Scientist: The target is heat shock protein Hsp15 from Parvularculaceae, and the site mixes exposed hydrophobic side chains with charged ones. How does a nanobody cover the first kind without burying the second unpaired?

The target sequence is: MTHLPLAARVAPAPPPATQRIDKWLWCARIFRTRTLATKIVAEGSMRLTRGGDTMRVDKPSCLVRPGDRIAFLVGGRLRVLEVRACGLRRGPAREAALLYVDRSPQPASPLNSGKEAPCSRS

The starting nanobody is: EVQLQASGGGLVQAGGSLRLSCAASGSDFDMFIMAWYRQSPGKERELVAKSVGKKIYAADSVKGRFTISNDAAKNTVDLQMNSLKPEDTAVYYCNALQLLDVDGQYRVEPVWGQGTQVTVSS

Here is the predicted structure of the unmutated complex.
């Protein structure tokens, strides 16, 4: 018992329990770069739902965790992602897809919503 | 039920300024997307400006002259209109896209205000 094998000293770290939303979005391959993810979060167009409470997200350092739902618009379409895990790294697409479940609703009226008459369709 | 009330329209000389204001009734109103549209006689309703978080879009015809802003504490969205031209004459409508979360199912529901007339004389 005077020596531990080197392999025992390099045990894999557990995944983080929480993660900055900008890093998570980048690890999940939602945005191509971390800088873009940071910029989009800072624009204040995202919402986070946790425990039935929805809040506005405009800080890229906002922490996400499994069970959170993130809502935002891309090209006028609502995307909703449920966090399943925090990312250890930005891995290949198959690994990134395991970080979330896509719960986005079917799109209805993306970029042209303002051309509808006021009393026509909600 | 959420309702939008637009105000601030009127008659103004070319080169003048107006500030339109749109107030939401309802304490839980979330201003997910806020926009101003306008409609001139014989023309289709067109987007003038919109705000998604801190990101602002303005139509090319008003870029540099009109500024959209919102105040989440007051539940208002304003359109500051400077350097007005006769071709800006129209009925102006405010619009909000409300994010609704019903048992974890997100929907985007449009809400329209009544129009306010803006007339720009030469």
């Amino acid at each position: 018992m005077t020596h531990l094998p080197l392999a025992a000293r390099v045990a894999p770290a557990p995944p983080p329990a929480t993660q900055r939303i900008d890093k998570w979005l980048w690890c999940a391959r939602i945005f191509r770069t971390r800088t873009l993810a940071t910029k989009i979060v800072a624009e204040g167009s995202m919402r986070l739902t946790r425990g039935g409470d929805t809040m506005r997200v405009d800080k890229p350092s906002c922490l996400v965790r499994p069970g959170d739902r993130i809502a935002f618009l891309v090209g006028g379409r609502l995307r909703v992602l449920e966090v399943r895990a925090c990312g250890l790294r930005r891995g290949p697409a198959r690994e990134a897809a395991l970080l979330y479940v896509d719960r986005s609703p079917q799109p209805a009226s993306p970029l042209n919503s303002g051309k509808e008459a006021p009393c026509s369709r909600s | 039920e959420v309702q939008l009330q637009a105000s601030g329209g009127g008659l103004v000389q070319a080169g003048g300024s107006l500030r339109l204001s749109c107030a939401a009734s309802g304490s839980d109103f979330d201003m997910f997307i806020m926009a101003w549209y306008r409609q001139s006689p014989g023309k289709e309703r067109e987007l003038v400006a919109k705000s998604v978080g801190k990101k602002i879009y303005a139509a090319d015809s008003v870029k540099g002259r009109f500024t959209i802003s919102n105040d989440a504490a007051k539940n208002t969205v304003d359109l500051q209109m400077n350097s007005l031209k006769p071709e800006d004459t129209a009925v102006y409508y405010c619009n909000a896209l409300q994010l609704l979360d019903v048992d974890g199912q997100y929907r985007v529901e449009p809400v329209w205000g009544q129009g306010t007339q803006v007339t720009v004389s030469s």

Colleague: We can examine that through substitutions, each candidate built on the template, meaning the best design so far. All the structures and binding changes are predictions, not measurements. Numbering runs sequentially along each chain, without an antibody scheme.

Scientist: Take K54R/V108I/P110A. In the binder, Lys54 rests against target Glu43, sharing a backbone hydrogen bond, Val108 contacts target Leu78, and Pro110 has no lasting partner.

Colleague: Computed binding is essentially unchanged, so the template stays. Arg54 keeps that backbone bond and reaches the target's Ala42 backbone and Asp58, while Ile108 still meets Leu78. The new salt bridge to Asp58 may barely repay the cost of displacing water.

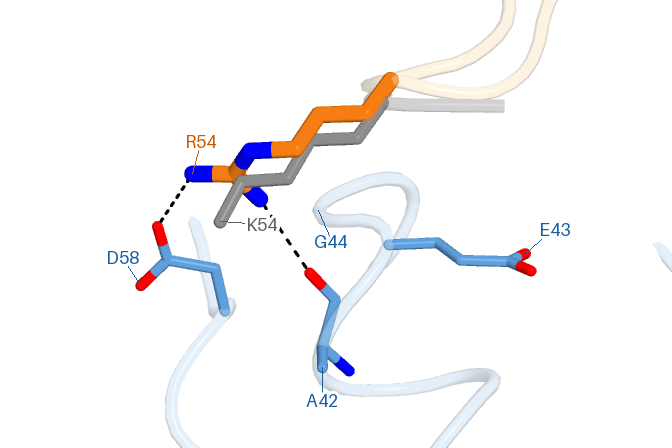
K54R near target Ala42, Glu43 and Asp58, with the old side chain gray, the new one orange and target residues blue. The close-ups each come from a single predicted structure, whose polar contacts are dashed; the text counts only contacts that most of the models share.

Scientist: What about F32P/V52L/G53T? Binder Phe32 lies across target Arg47, Leu73 and Leu78, while Val52 and Gly53 graze the target around Glu43 and Ser45.

Colleague: Computed binding goes down sharply, and no reliable pose emerges. Proline may distort CDR1 while removing a broad hydrophobic contact, or threonine may not fit where glycine does.

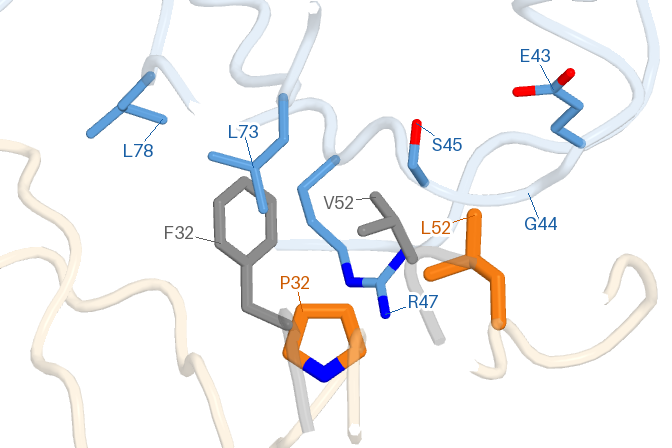
F32P and V52L near target Ser45, Arg47, Leu73 and Leu78.

Scientist: And G53H/L99M/V108L? Besides Gly53, that replaces binder Leu99, on target Arg47 and Leu78, and Val108, also on Leu78.

Colleague: It scores below the template, with its placement uncertain. Both candidates that replace Gly53 lose ground, hinting at limited room, though neither isolates it.

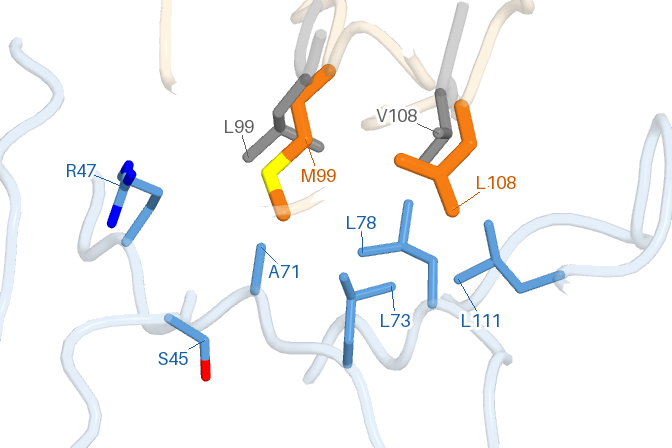
L99M and V108L near target Arg47, Leu73 and Leu78.

Scientist: In D30L/Y106D, binder Asp30 starts with salt bridges to target Arg47 and Arg56. Tyr106 hydrogen-bonds to target Thr49 and covers Ala71 and Val80.

Colleague: This falls far below the template in the predictions, without a trustworthy pose. Leucine cannot pair with arginine, and aspartate offers a charge where a ring covered hydrophobic surface, so either could contribute.

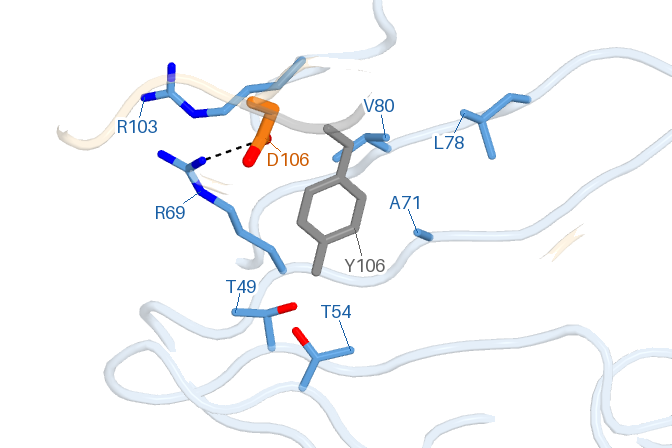
Y106D near target Thr49, Ala71 and Val80.

Scientist: What does F29D do alone? Binder Phe29 has no persistent target contact.

Colleague: Computed binding goes down, and the docking becomes uncertain. Contacts don't explain it, though the ring might support CDR1's shape in this template.

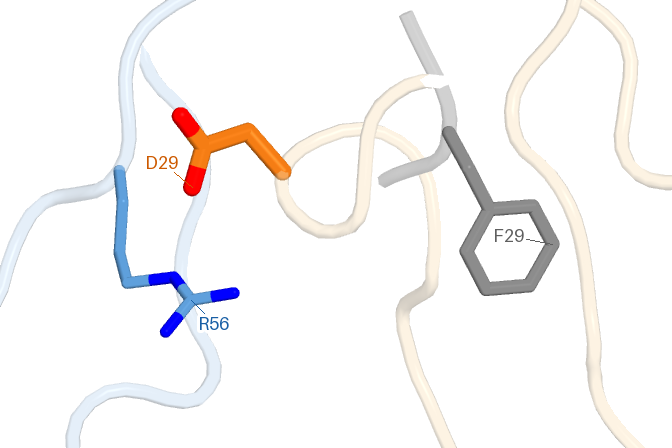
F29D near target Arg56, with the variant laid onto the earlier design's pose.

Scientist: D30F/I33F/Y106F puts phenylalanine in place of the binder's salt-bridging Asp30, Ile33 on target Leu73, and Tyr106 by target Thr49.

Colleague: The candidate scores below the template, again with no dependable pose. It removes a charge and a hydrogen-bonding hydroxyl while adding bulk, and those effects can't be separated.

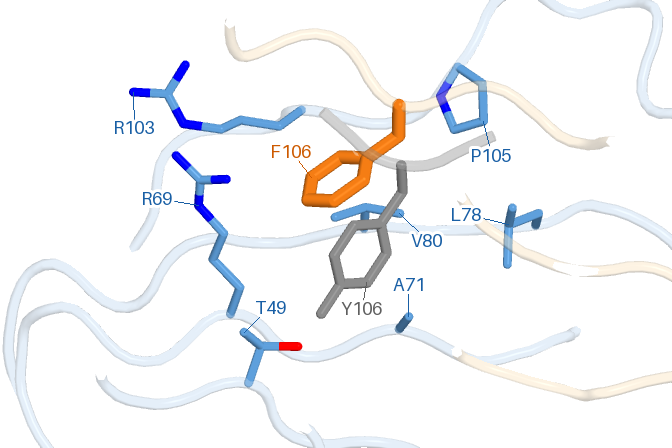
Y106F near target Thr49, Ala71 and Val80.

Scientist: How about D30Q/F32W/Y106H, changing the same binder aspartate and tyrosine along with Phe32, on target Arg47 and the two leucines?

Colleague: It scores level with the template, which stays. Gln30 gives up the salt bridges and meets target Thr54. Trp32 keeps the phenylalanine's contacts and hydrogen-bonds to target Ser45's backbone, while His106 retains the bond to Thr49. Asp30 thus looks replaceable here, perhaps through compensation, and a polar ring may suffice at 106.

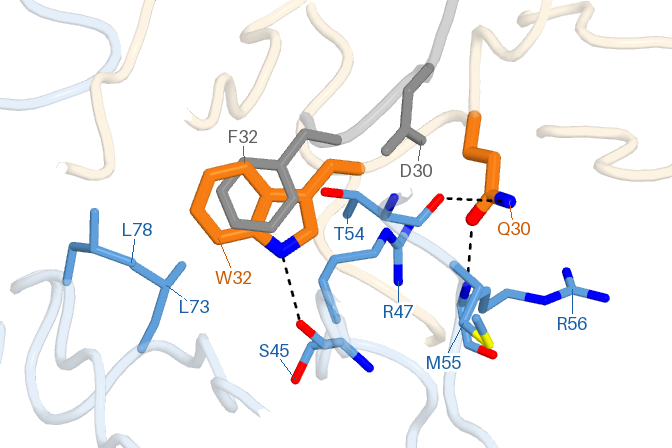
F32W and D30Q near target Ser45, Arg47, Thr54, Leu73 and Leu78.

Scientist: What happens with I33Q, given that binder Ile33 sits against target Leu73?

Colleague: Computed binding goes up, and this becomes the template. The pose shifts, with Gln33 only brushing target Leu73 and Asn112. Such light contacts don't explain the gain, although glutamine may let the binder settle differently.

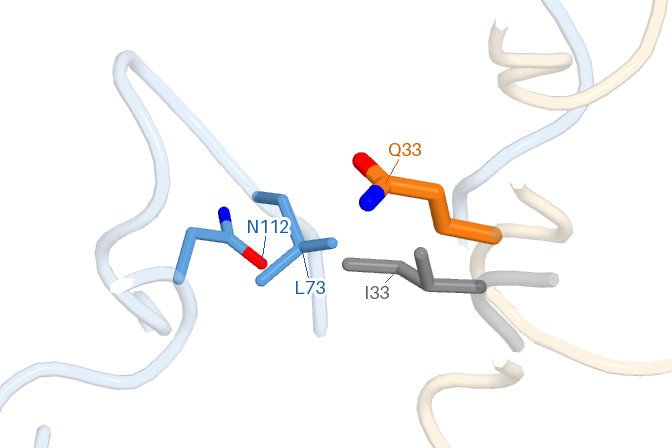
I33Q near target Leu73 and Asn112.

Scientist: Consider D30R/Y57D/D103G. Binder Asp30 still pairs with target Arg47 and Arg56, while Tyr57 and Asp103 have no regular partners.

Colleague: Down goes computed binding, and the template stays. In a shifted pose, Arg30 meets target Thr54 without either salt bridge, and the other two remain unengaged. Repulsion from the target arginines is plausible, but not isolated.

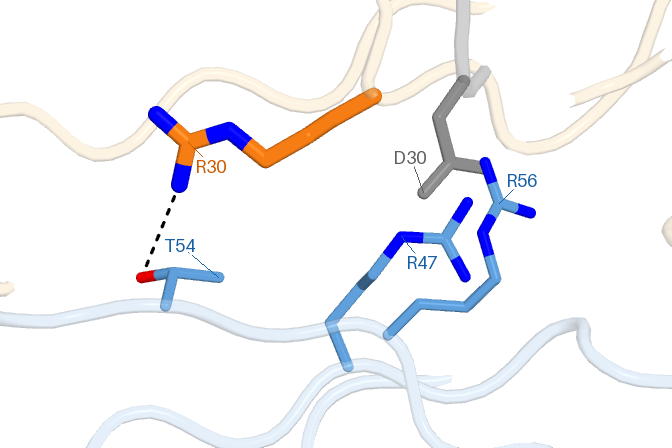
D30R near target Arg47, Thr54 and Arg56.

Scientist: And I56K? Binder Ile56 makes no sustained contact with the target.

Colleague: Computed binding holds steady, so it isn't kept. Lys56 finds no partner either, probably explaining the indifference, although binder Tyr106 loses a contact with target Arg69.

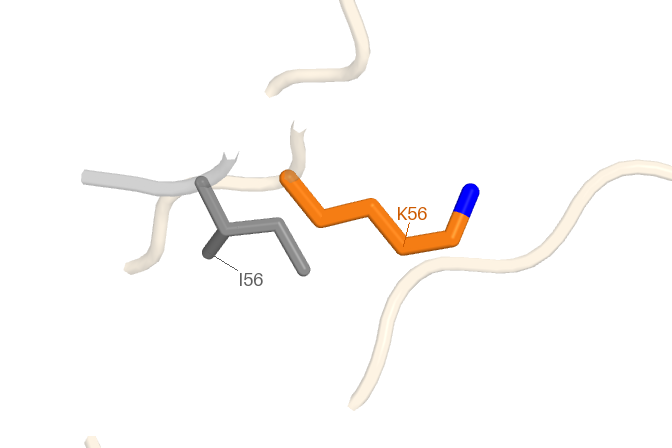
I56K, with no target residue close enough to be drawn.

Scientist: In M31I/V52L, binder Met31 hydrogen-bonds through its backbone to target Arg47, and Val52 skims target Glu43 and Ser45.

Colleague: The pair scores above the template and replaces it. As the pose shifts, Ile31 keeps the backbone bond and Leu52 settles onto target Ser45 and Leu73, though Asp30 loses its bridge to Arg56. Leucine's longer reach may fill a gap, but either substitution could contribute. V52L also appeared in F32P/V52L/G53T, so that drop probably reflects its companions or the earlier template.

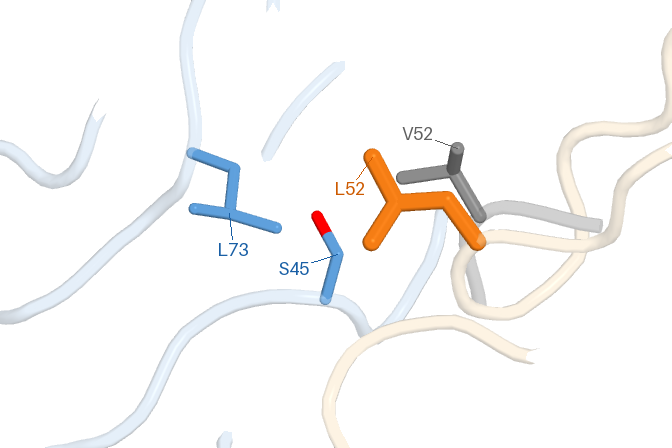
V52L near target Ser45 and Leu73.

Scientist: What about F29D/F32L? Binder Phe29 remains unengaged, and Phe32 now covers target Arg47, Ala71, Leu73 and Leu78.

Colleague: There is little change in computed binding, and the template stands. The pose moves, with Leu32 keeping Arg47 and Leu73. Asp29's backbone bonds to Arg47, while Asp30 lets go of it. Target Ala71 trades binder Tyr106 for Leu99, and binder Trp112 gains target Ala117. These exchanges may cancel.

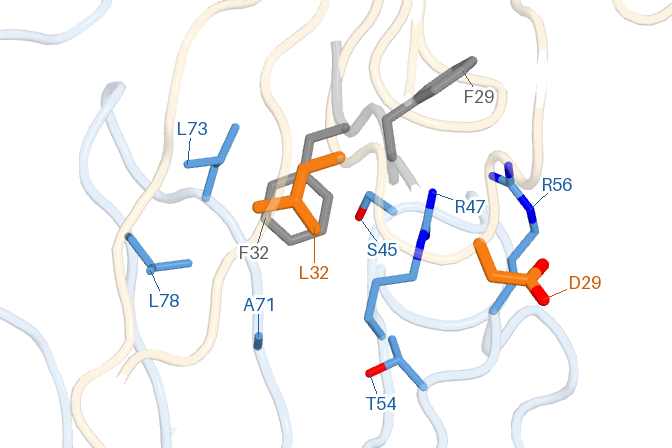
F32L and F29D near target Arg47, Ala71, Leu73 and Leu78.

Scientist: Then F32L/K55R/V108T? Alongside that same Phe32, binder Lys55 leans on target Glu43, and Val108 on target Leu78 and Leu111.

Colleague: Computed binding goes up, giving a new template with a shifted pose. Leu32 holds Arg47 and Leu73, Arg55 forms a salt bridge with Glu43, and Thr108 keeps Leu78 while hydrogen-bonding to target Asn112. Threonine adds a hydroxyl to a valine-like shape, and arginine may reach the carboxylate better than lysine, but none earns the credit alone.

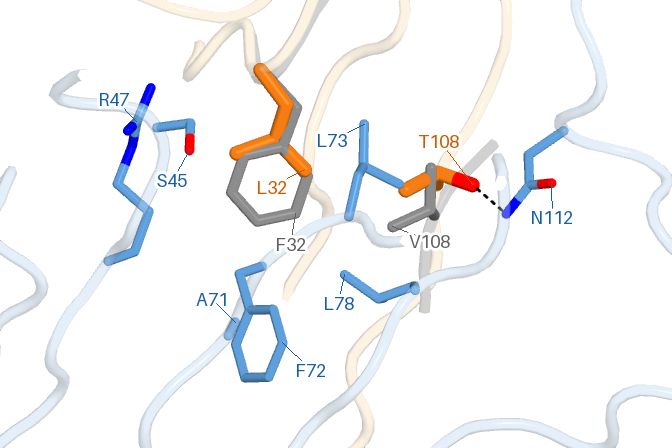
F32L and V108T near target Arg47, Leu73, Leu78 and Asn112.

Scientist: How does F29D fare on this template, replacing the same unpartnered binder phenylalanine?

Colleague: It scores about even and isn't carried forward. The pose shifts, and Asp29's backbone bonds to target Arg47 as Asp30 loses hold of it. Binder Leu52 leaves target Ser45, while Leu99 gains Ala71, and Tyr106 gains Arg69 and Arg103 on the target. The same substitution hurt the starting design, so its effect appears to depend on the surrounding residues.

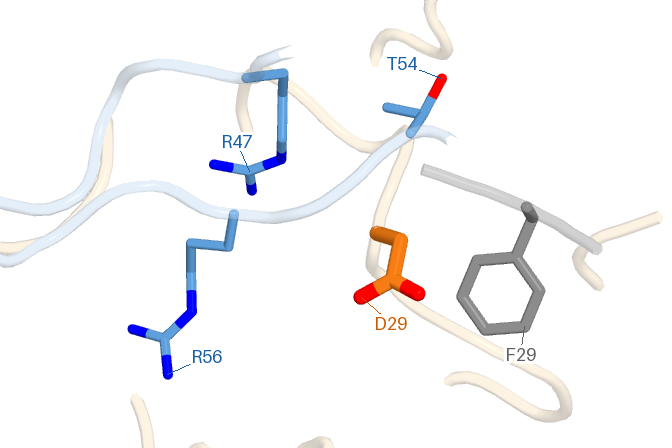
F29D near target Arg47, Thr54 and Arg56, with the old binder laid onto the new pose.

Scientist: And D101I? Binder Asp101, in CDR3, has no stable target contact.

Colleague: That scores above the template and is kept. Ile101 rests on target Thr54, although binder Tyr106 loses a hydrogen bond to that residue. Replacing an unpaired charge with a side chain that can cover threonine's methyl group is a likely benefit.

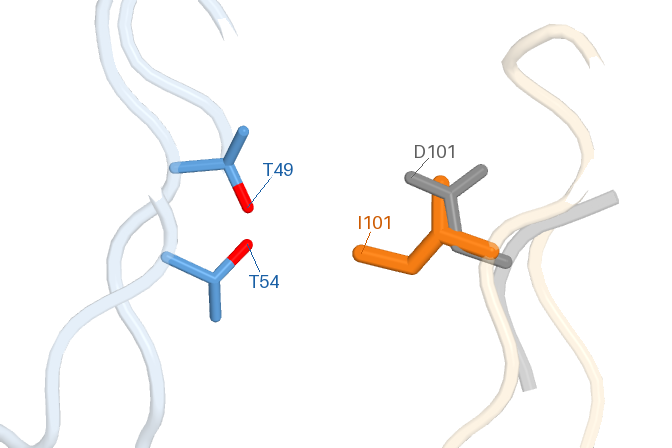
D101I near target Thr49 and Thr54.

Scientist: Which design comes out best overall?

Colleague: That last one, carrying M31I/F32L/I33Q/V52L/K55R/D101I/V108T. Its computed binding is far above the start's, and its interface is predicted with confidence.

Its sequence is: EVQLQASGGGLVQAGGSLRLSCAASGSDFDILQMAWYRQSPGKERELVAKSLGKRIYAADSVKGRFTISNDAAKNTVDLQMNSLKPEDTAVYYCNALQLLIVDGQYRTEPVWGQGTQVTVSS

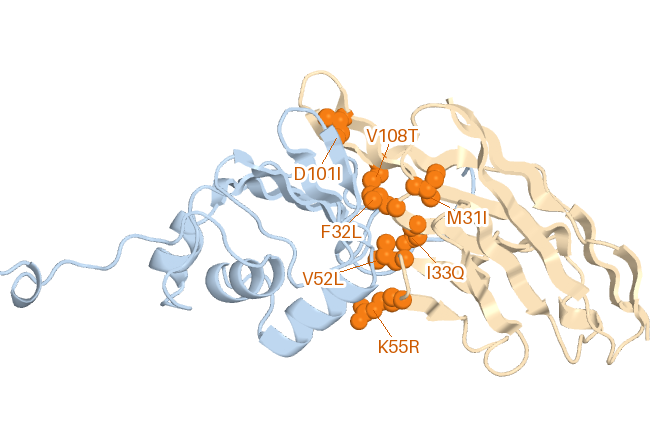
The whole final complex, with the target pale blue, the binder pale orange and side chains that differ from the start as orange spheres.

Scientist: So what does this target want from a binder?

Colleague: The predictions favor hydrophobic side chains at binder positions 32, 52 and 99, covering target Leu73, Leu78 and the flank of Arg47, plus isoleucine at 101 against Thr54. Position 106 suits a ring that can hydrogen-bond to target Thr49 while covering Val80. Threonine fits at 108 beside Leu78, and glutamine is preferred over isoleucine at 33.

Around that patch, they favor pairing the target's charges: binder Asp30 with Arg47, though that bridge appears negotiable, and binder Arg55 with Glu43. The backbones of binder Ile31, Lys54 and Gly104 add hydrogen bonds to target Arg47, Glu43 and Arg69, respectively.

They argue against proline at 32, larger residues at 53, arginine or hydrophobic residues at 30, and aspartate or phenylalanine at 106. Those warnings are tentative, because each comes from candidates carrying several substitutions.